# Nanobody substitutions at the interface with an anti-sigma factor antagonist

The target was an anti-sigma factor antagonist from Pseudomonadota.

Target sequence: MNIDVDRRDEAIVATVQAPRLDAAQASAFRTALLDVVKDGPTARLVLDLQAVKMIDSSGLGVLVSVLKSMGGRGSIAIAGASAAVQGVFKLTRLDRVFPLHDSVAAALAA

Starting nanobody (VHH), numbered sequentially along the chain rather than by an antibody scheme: DVQLVESGGGLVQPGGSLRLSCAASESISDTDIMAWYRQGPGEQRELVAVITELVPPNYADSVKGRFTISRDNAKNMVYLLMSNLRPEDTAVYYCNRLLGGPWGQGTQVTVSS

Predicted complex (target, then binder):
Amino acid sequence: MNIDVDRRDEAIVATVQAPRLDAAQASAFRTALLDVVKDGPTARLVLDLQAVKMIDSSGLGVLVSVLKSMGGRGSIAIAGASAAVQGVFKLTRLDRVFPLHDSVAAALAA
Amino acid sequence: DVQLVESGGGLVQPGGSLRLSCAASESISDTDIMAWYRQGPGEQRELVAVITELVPPNYADSVKGRFTISRDNAKNMVYLLMSNLRPEDTAVYYCNRLLGGPWGQGTQVTVSS
């Protein structure tokens, strides 16, 4: 899975370059995100979903499992998600755990 | 790969209660997002309830306060406790992973006097 990573002092910005985060992509997505967060001492991950057109429960499940692997010391914020993708987070109430922001800049300013 | 079998439906009077069960053929991961849906006569299938491990469950407005979704991962079970049932709750009820497929047979719930 193609994820562009920009490691900054305040956060890791990961841009997902896949149009779908579904069951077919879940294994690759999980592996890629675990690799992104494994080296940070206290990871603050900003996940840019601007290229993502669709996410299902498999894609959300990856985010849940990655957050759990961070052991309560890390966080994952969502940036640039479409209204359809934001709706899936809100439907599950996972927007209470994964804050939604309009842009990477907004997520970093929070 | 995971087969989900719904049961526990039946005929019940208005104001009554039922508990639906969803048995999974394989272990349900703690990170799986599970849901109940229903499809009434002539209607599209609609989401009724969603359960995750991280936050309290979410419910459709039409069932909020009356239905409770729960899960028992040790038994590979998902449940829907329905109380204060109304005629408009009449539907075939399905269990699935959120936005998943394929669908099982479902279990019929009929609320009629």
């Amino acid at each position: 899975m193609n994820i562009d990573v920009d490691r900054r002092d305040e956060a890791i910005v990961a841009t997902v370059q896949a149009p779908r985060l579904d069951a077919a992509q879940a294994s690759a997505f999980r592996t890629a995100l675990l690799d992104v967060v494994k080296d940070g001492p206290t990871a603050r991950l900003v996940l840019d979903l601007q290229a993502v057109k669709m996410i299902d429960s498999s894609g959300l499940g990856v985010l849940v499992s990655v957050l759990k692997s961070m052991g309560g010391r890390g966080s994952i914020a969502i940036a640039g998600a479409s209204a359809a993708v934001q709706g899936v987070f809100k439907l599950t109430r996972l927007d209470r755990v994964f804050p939604l922001h309009d842009s990477v800049a907004a997520a970093l300013a929070a | 790969d995971v087969q989900l079998v719904e049961s526990g439906g039946g005929l019940v009077q208005p104001g009554g209660s039922l508990r639906l069960s969803c048995a999974a053929s394989e272990s349900i991961s703690d990170t799986d997002i599970m849901a109940w849906y229903r499809q009434g006569p002539g209607e599209q299938r609609e989401l009724v309830a969603v359960i995750t491990e991280l936050v309290p469950p979410n419910y459709a407005d039409s069932v909020k306060g009356r239905f409770t979704i729960s899960r028992d991962n040790a038994k590979n079970m998902v449940y829907l406790l329905m109380s204060n049932l109304r005629p408009e709750d009449t539907a075939v009820y399905y269990c699935n992973r959120l936005l998943g497929g394929p669908w099982g047979q479902g279990t019929q719930v009929t609320v009629s006097s």

All structures and effects reported here come from computational prediction, and none was measured.

## CDR2, CDR3 and the target segment around T92

The V55Y mutant was predicted to interact far more weakly than the starting design, the initial baseline. Binder V55, in CDR2, had packed against target R93, whereas the tyrosine mutant could not be placed reliably on the target. The much larger ring may not have fitted where the compact valine sat, and V55 was retained.

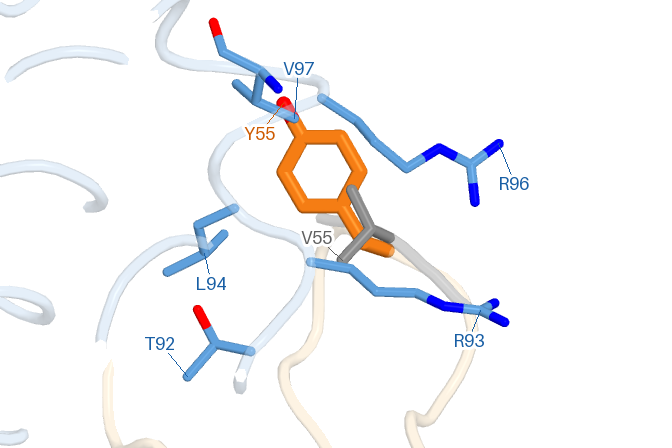
V55Y laid onto the earlier design's pose near target T92, R93, L94, R96 and V97, with the old side chain in gray, the new one in orange and target residues in blue. Only one of the repeated predictions is pictured each time, with dashes for its possible hydrogen bonds; the description keeps to bonds found in a majority of the models.

For predicted binding to the target, L98F in CDR3 was beneficial. The leucine had packed against target L91, and its backbone had hydrogen-bonded to target S57. Phenylalanine lost the backbone-to-backbone bond but kept a hydrogen bond from its own backbone to S57, and its packing extended to target L60 and T92 as well as L91. The broad aromatic ring probably covered this largely nonpolar patch more fully. L98F was carried into the baseline.

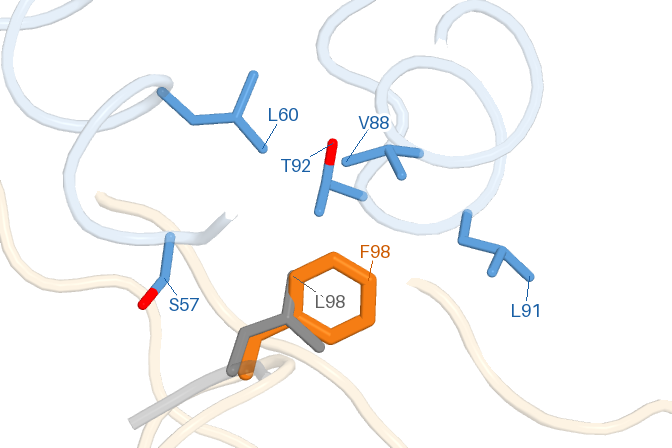
L98F with target S57, L60, V88, L91 and T92.

With N58E installed in CDR2, the nanobody was expected to be a far inferior binder. The asparagine had hydrogen-bonded to the backbone of target L91 and packed against target R93. Glutamate preserved only the packing and formed no salt bridge with the arginine. An asparagine amide can donate a hydrogen bond to a backbone carbonyl and a carboxylate cannot, which plausibly contributed to the loss. N58 was kept.

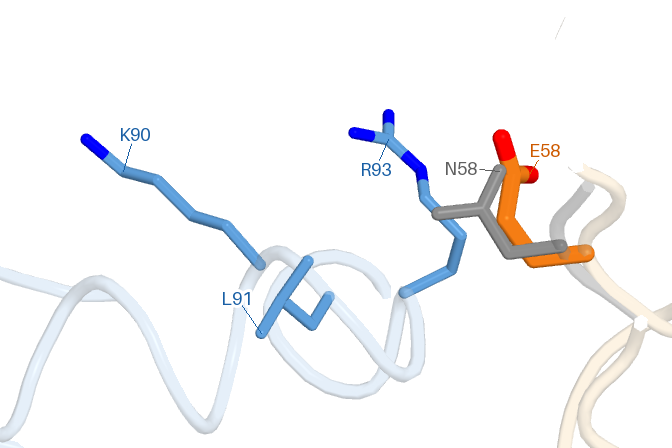
N58E with target K90, L91 and R93.

P57W, at the adjacent CDR2 position, was computed to be strongly unfavorable for binding. The backbone of binder P57 had formed a hydrogen bond to target R93, and the mutant yielded no dependable model of the complex. Proline restricts backbone geometry, so its replacement may have disturbed the loop shape that presented this bond. The substitution was dropped.

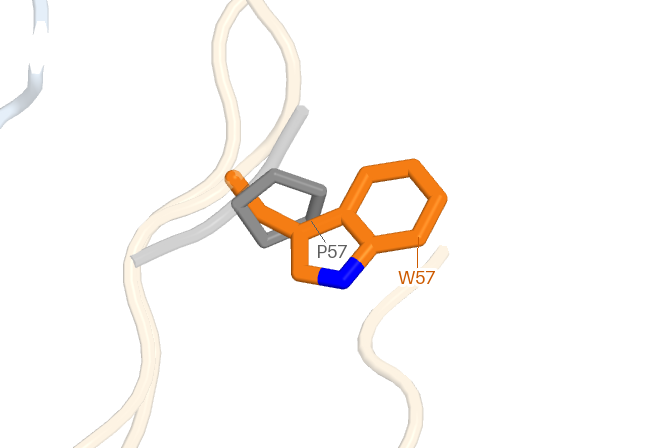
P57W, with no target residue close enough to be drawn.

Judged by the prediction, V50K was a heavy loss for binding. Binder V50, in CDR2, had rested against target T92, but with lysine the binding mode became uncertain. A long, charged side chain would probably be costly to bury at a contact previously made by a small hydrophobic one. The baseline kept valine.

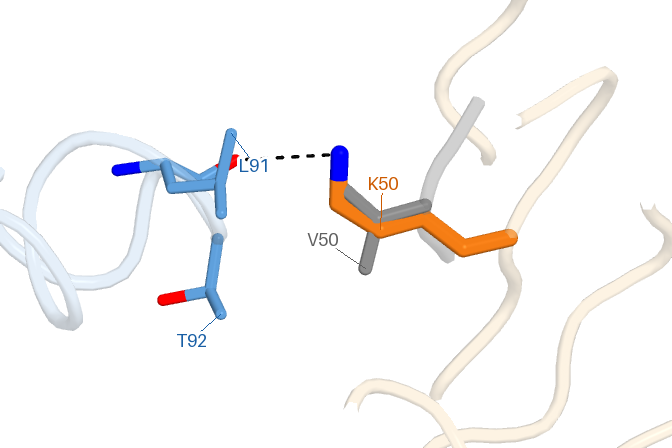
V50K with target L91 and T92.

When F98I was made, the nanobody was predicted to bind much worse. Binder F98 had packed against target L60, L91 and T92 while its backbone bonded to target S57; the isoleucine mutant had no well-defined position on the target. Hydrophobicity alone evidently did not suffice, because leucine, an isomer of isoleucine, had supported a complex. Branching next to the backbone may have shortened the side chain's reach or strained the loop. F98 remained.

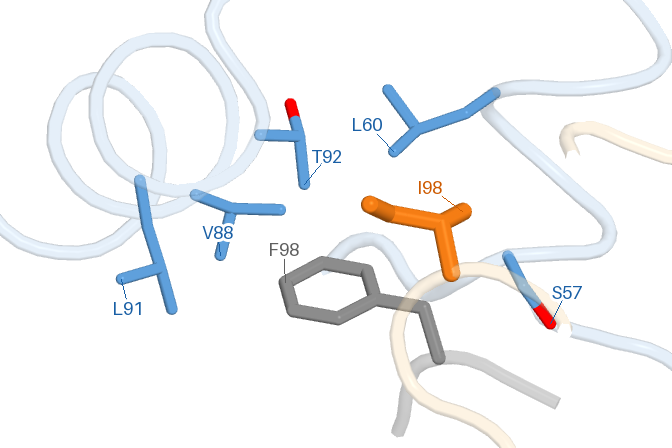
F98I with target S57, L60, V88, L91 and T92.

The modelled interaction of the N58S mutant lost strength against the baseline, though less severely than that of N58E. Like asparagine, serine at binder position 58 hydrogen-bonded to the backbone of target L91 and packed against target R93, so the contacts did not explain the decline. The milder penalty was consistent with that backbone bond being useful, with the longer amide perhaps offering a better fit. N58S was not adopted.

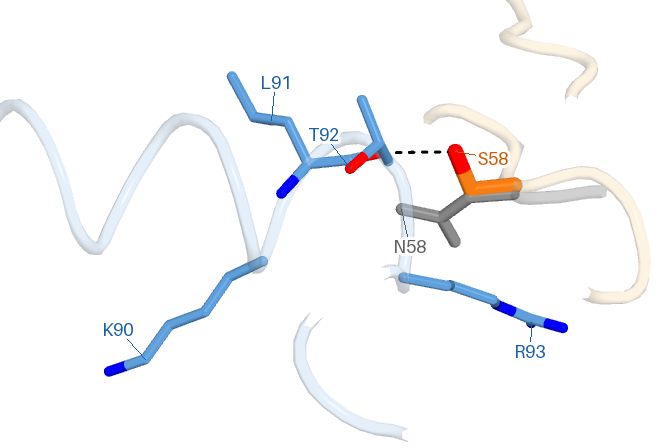
N58S with target K90, L91, T92 and R93.

## CDR1, CDR2 and the target surface around V64 and L94

In the prediction, T52A in CDR2 was beneficial for binding. Threonine and alanine both packed against target L94, and the contact changes lay elsewhere in the loop. Binder E53 gained packing and a salt bridge with target K68, while binder V55 took up a contact with L94 that binder L54 gave up. The smaller side chain may have let CDR2 settle differently against the target, although no individual new contact could be credited. T52A joined L98F in the baseline.

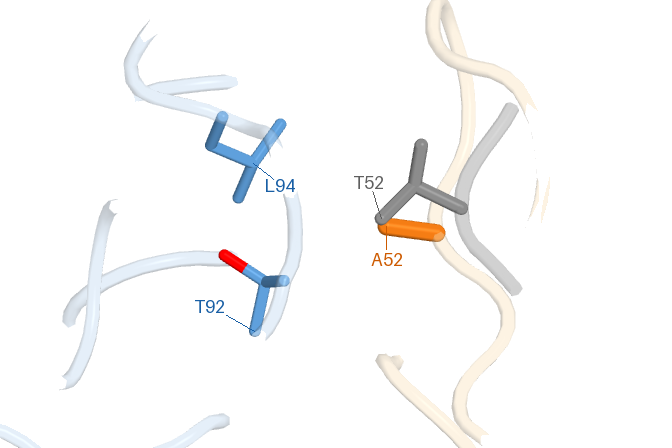
T52A with target T92 and L94.

The nanobody carrying N58R was modelled as a far inferior binder. In the updated baseline, binder N58 hydrogen-bonded to both the backbone of target L91 and target R93. Arginine bonded instead to the backbone of target K90 and packed against L91 and R93, bringing its positive charge close to that of R93. Binder L54 gained a contact with target V97, but the bond from binder P57 to R93 disappeared, as did the packing of binder A52 on target L94 and binder L99 on target D56. Charge repulsion and extra length probably unsettled the local network, and asparagine was retained.

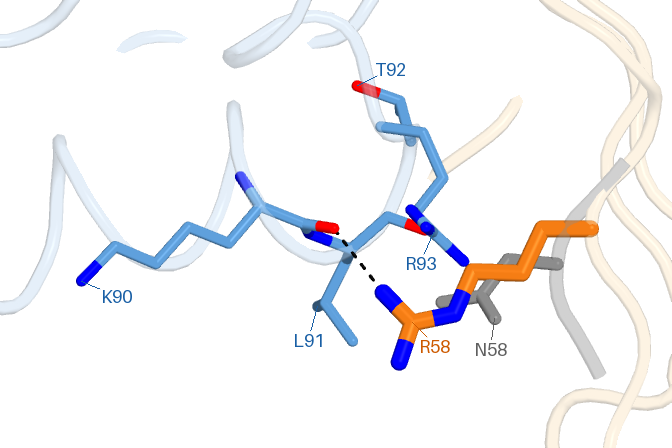
N58R with target K90, L91, T92 and R93.

I33M in CDR1 was predicted to be unfavorable for binding. The isoleucine had packed against target S57, L60 and T92, and methionine kept these contacts while also reaching target L94. Elsewhere, binder L54 gained target V97, but binder A52 lost L94 and binder T31 lost target V64. The longer, more flexible side chain may have made its extra contact at the expense of its neighbors. The baseline was unchanged.

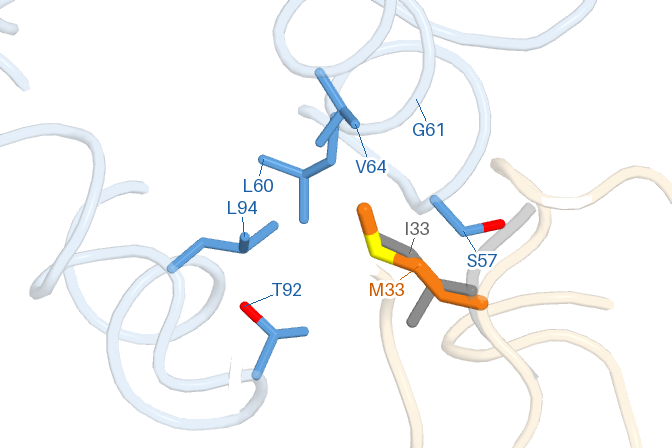
I33M with target S57, L60, G61, V64, T92 and L94.

On the computed evidence, E53S in CDR2 was of little consequence for binding. The glutamate had packed against target K68 and formed a salt bridge with it. Serine only grazed target V64, K68 and L94, and binder L54 picked up packing against K68. Either the salt bridge contributed little, as is common for ion pairs near solvent, or the new leucine contact offset its removal. E53S was not carried forward.

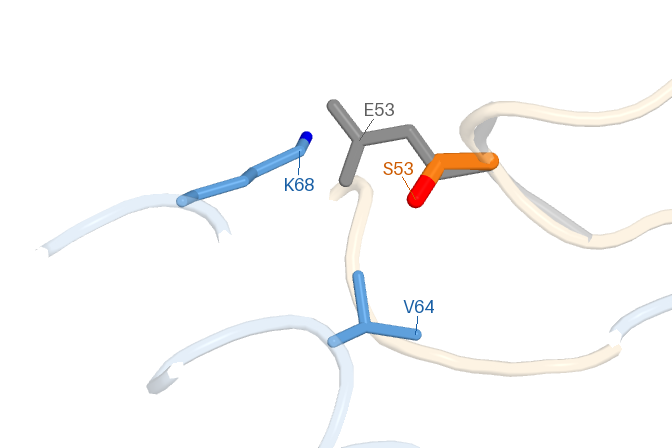
E53S with target V64 and K68.

With D32H+E53D+G100S, the nanobody was expected to bind about as well as the baseline. Binder positions 32 in CDR1 and 100 in CDR3 made no persistent target contact before or after substitution. The shorter aspartate at position 53 maintained the salt bridge to target K68 without the glutamate's packing. Binder L54 gained target V97, while binder T31 lost target G61 and V64. The substitutions may have been individually mild or may have offset one another, and the set was not adopted.

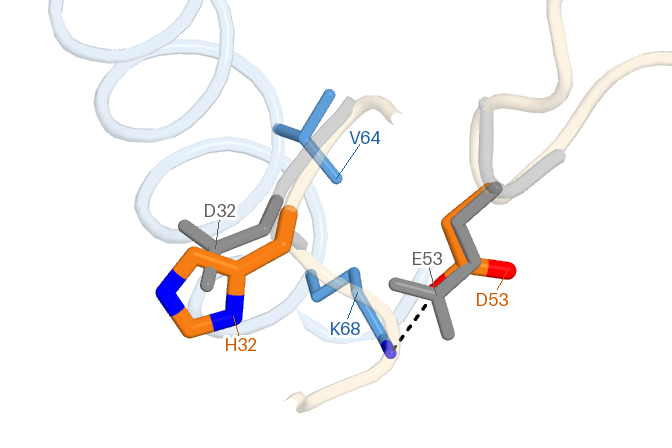
E53D and D32H with target V64 and K68.

The predicted interaction of the L54Q mutant fell far below the baseline in strength. Binder L54, in CDR2, had packed against target V64. Glutamine lost that contact and made only glancing ones with target L67, K68 and V97. A polar amide was probably a poor match for this mostly aliphatic surface, so leucine stayed.

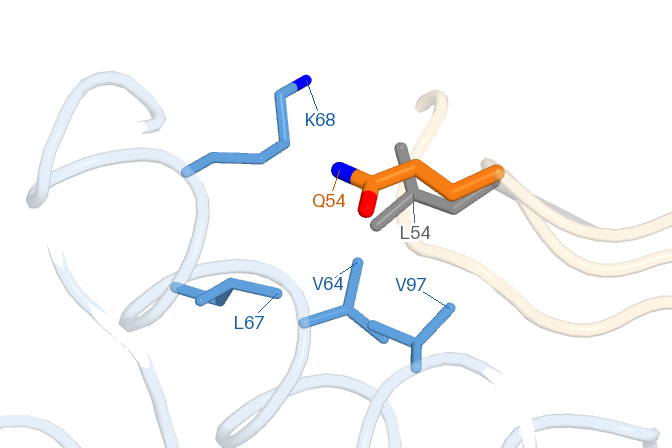
L54Q with target V64, L67, K68 and V97.

For modelled binding to the target, T31I+D32H+E53D was beneficial. Binder T31, in CDR1, had packed against target G61, V64 and S65, whereas isoleucine made no lasting contact. Instead, binder H32 packed against G61 and V64, where the aspartate had not engaged the target. Binder D53 kept the salt bridge to target K68, and binder L54 gained packing on the same lysine.

CDR1 thus appeared to have shifted so that the histidine ring lay against the target helix, where a glycine leaves room for a close approach. D32H and E53D had given no predicted gain in the mutant containing G100S, which suggested a dependence on context. Because the two mutants differed at both positions 31 and 100, no single substitution could be credited. All three were carried into the baseline.

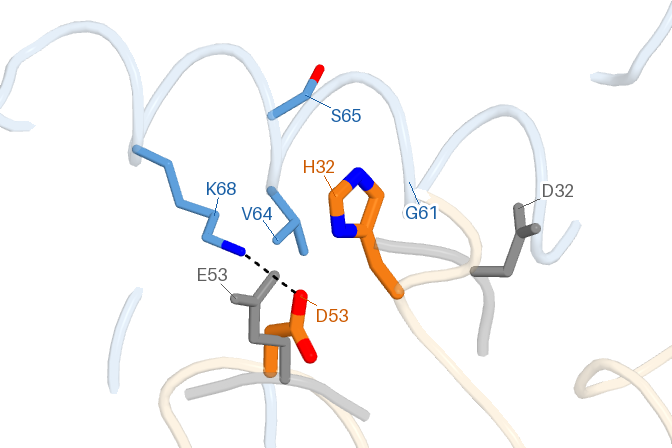
E53D and D32H, from the T31I+D32H+E53D mutant, with target G61, V64, S65 and K68.

## CDR3, CDR2 and the target surface around S57 and R93

With D53T+N58L+F98M installed, the nanobody was predicted to be a much poorer binder. In the baseline, binder D53 paired with target K68, binder N58 hydrogen-bonded to target R93 and the L91 backbone, and binder F98 packed against target V88, L91 and T92 while bonding to target S57. The mutant gave no trustworthy arrangement of the complex. It removed a charge, an amide and an aromatic ring together, so their effects could not be separated, although the earlier mutants made positions 58 and 98 the likelier causes. None of the substitutions was kept.

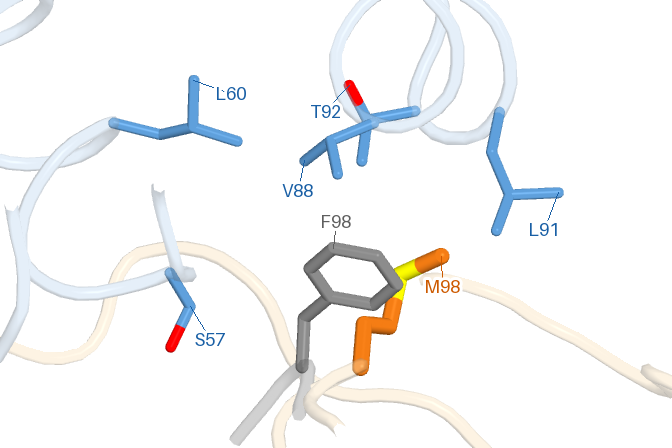
F98M, from the D53T+N58L+F98M mutant, with target S57, L60, V88, L91 and T92.

R97L in CDR3 was computed to be essentially neutral for binding. The arginine had only brushed target S57 and S58, and leucine had a similarly marginal contact with S57. Binder F98 regained a backbone-to-backbone hydrogen bond with target S57, without an evident net benefit. The side chain at binder position 97 probably contributed little to the interface, and the baseline kept arginine.

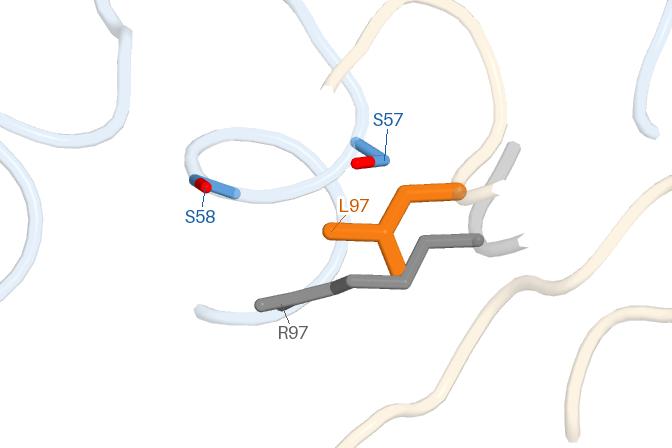
R97L with target S57 and S58.

By the prediction, P57R was a loss for binding, though a smaller one than P57W. The backbone hydrogen bond from binder P57 to target R93 disappeared, leaving the arginine in only faint contact with R93. That two chemically different replacements both fared worse supported the inference that proline helped shape this part of CDR2. P57 was retained.

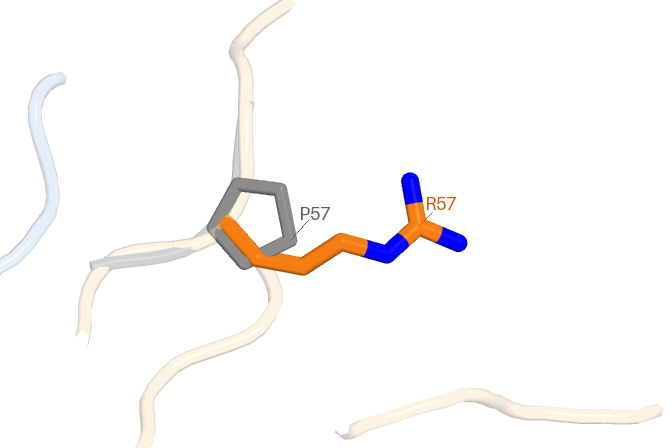
P57R, with no target residue near enough to be drawn.

## The complex and the target's preferences

The best design overall was T31I+D32H+T52A+E53D+L98F. It had a confidently modelled interface and was predicted to bind far better than the starting nanobody.

Sequence of the best design: DVQLVESGGGLVQPGGSLRLSCAASESISDIHIMAWYRQGPGEQRELVAVIADLVPPNYADSVKGRFTISRDNAKNMVYLLMSNLRPEDTAVYYCNRFLGGPWGQGTQVTVSS

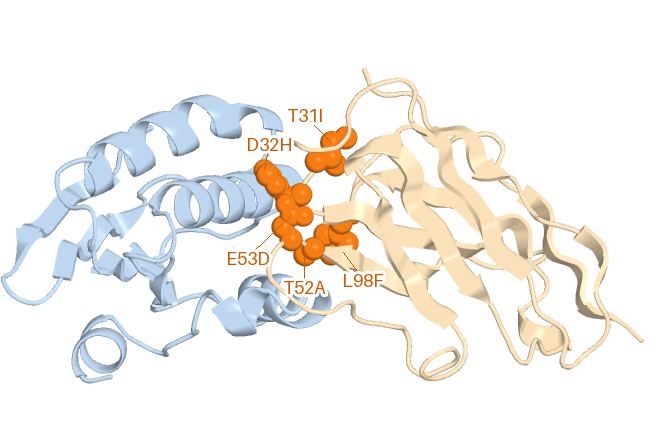
The whole final complex, with the target in pale blue, the binder in pale orange and the side chains that differ from the start as orange spheres.

The predictions favored close, mostly nonpolar packing against the target's helices. At binder position 98, phenylalanine covering target V88, L91 and T92 was preferred to leucine and strongly preferred to isoleucine. Target L60, T92 and L94 were best served by isoleucine at binder position 33, valine at 50 and a small alanine at 52. Binder L54 supplied a hydrophobic side chain for target V64, L67 and K68, and binder V55 a compact one for target R93, L94 and V97. Histidine at position 32, against target G61 and V64, was favored only as part of T31I+D32H+E53D.

The most demanding polar site lay at target R93 and the L91 backbone, where the predictions favored proline at binder position 57 and the neutral amide of asparagine at 58 over every replacement tried. The salt bridge from binder position 53 to target K68 appeared dispensable, and position 97 tolerated leucine. The contacts of binder P56 with target R96 and binder L99 with target D56 were not probed by substitution, nor was the like-charge approach of binder framework K64 to target R93.

The predictions argued against lysine at binder position 50, glutamine at 54, a bulky ring at 55, the longer methionine at 33, loss of the proline at 57, and a charge of either sign at 58.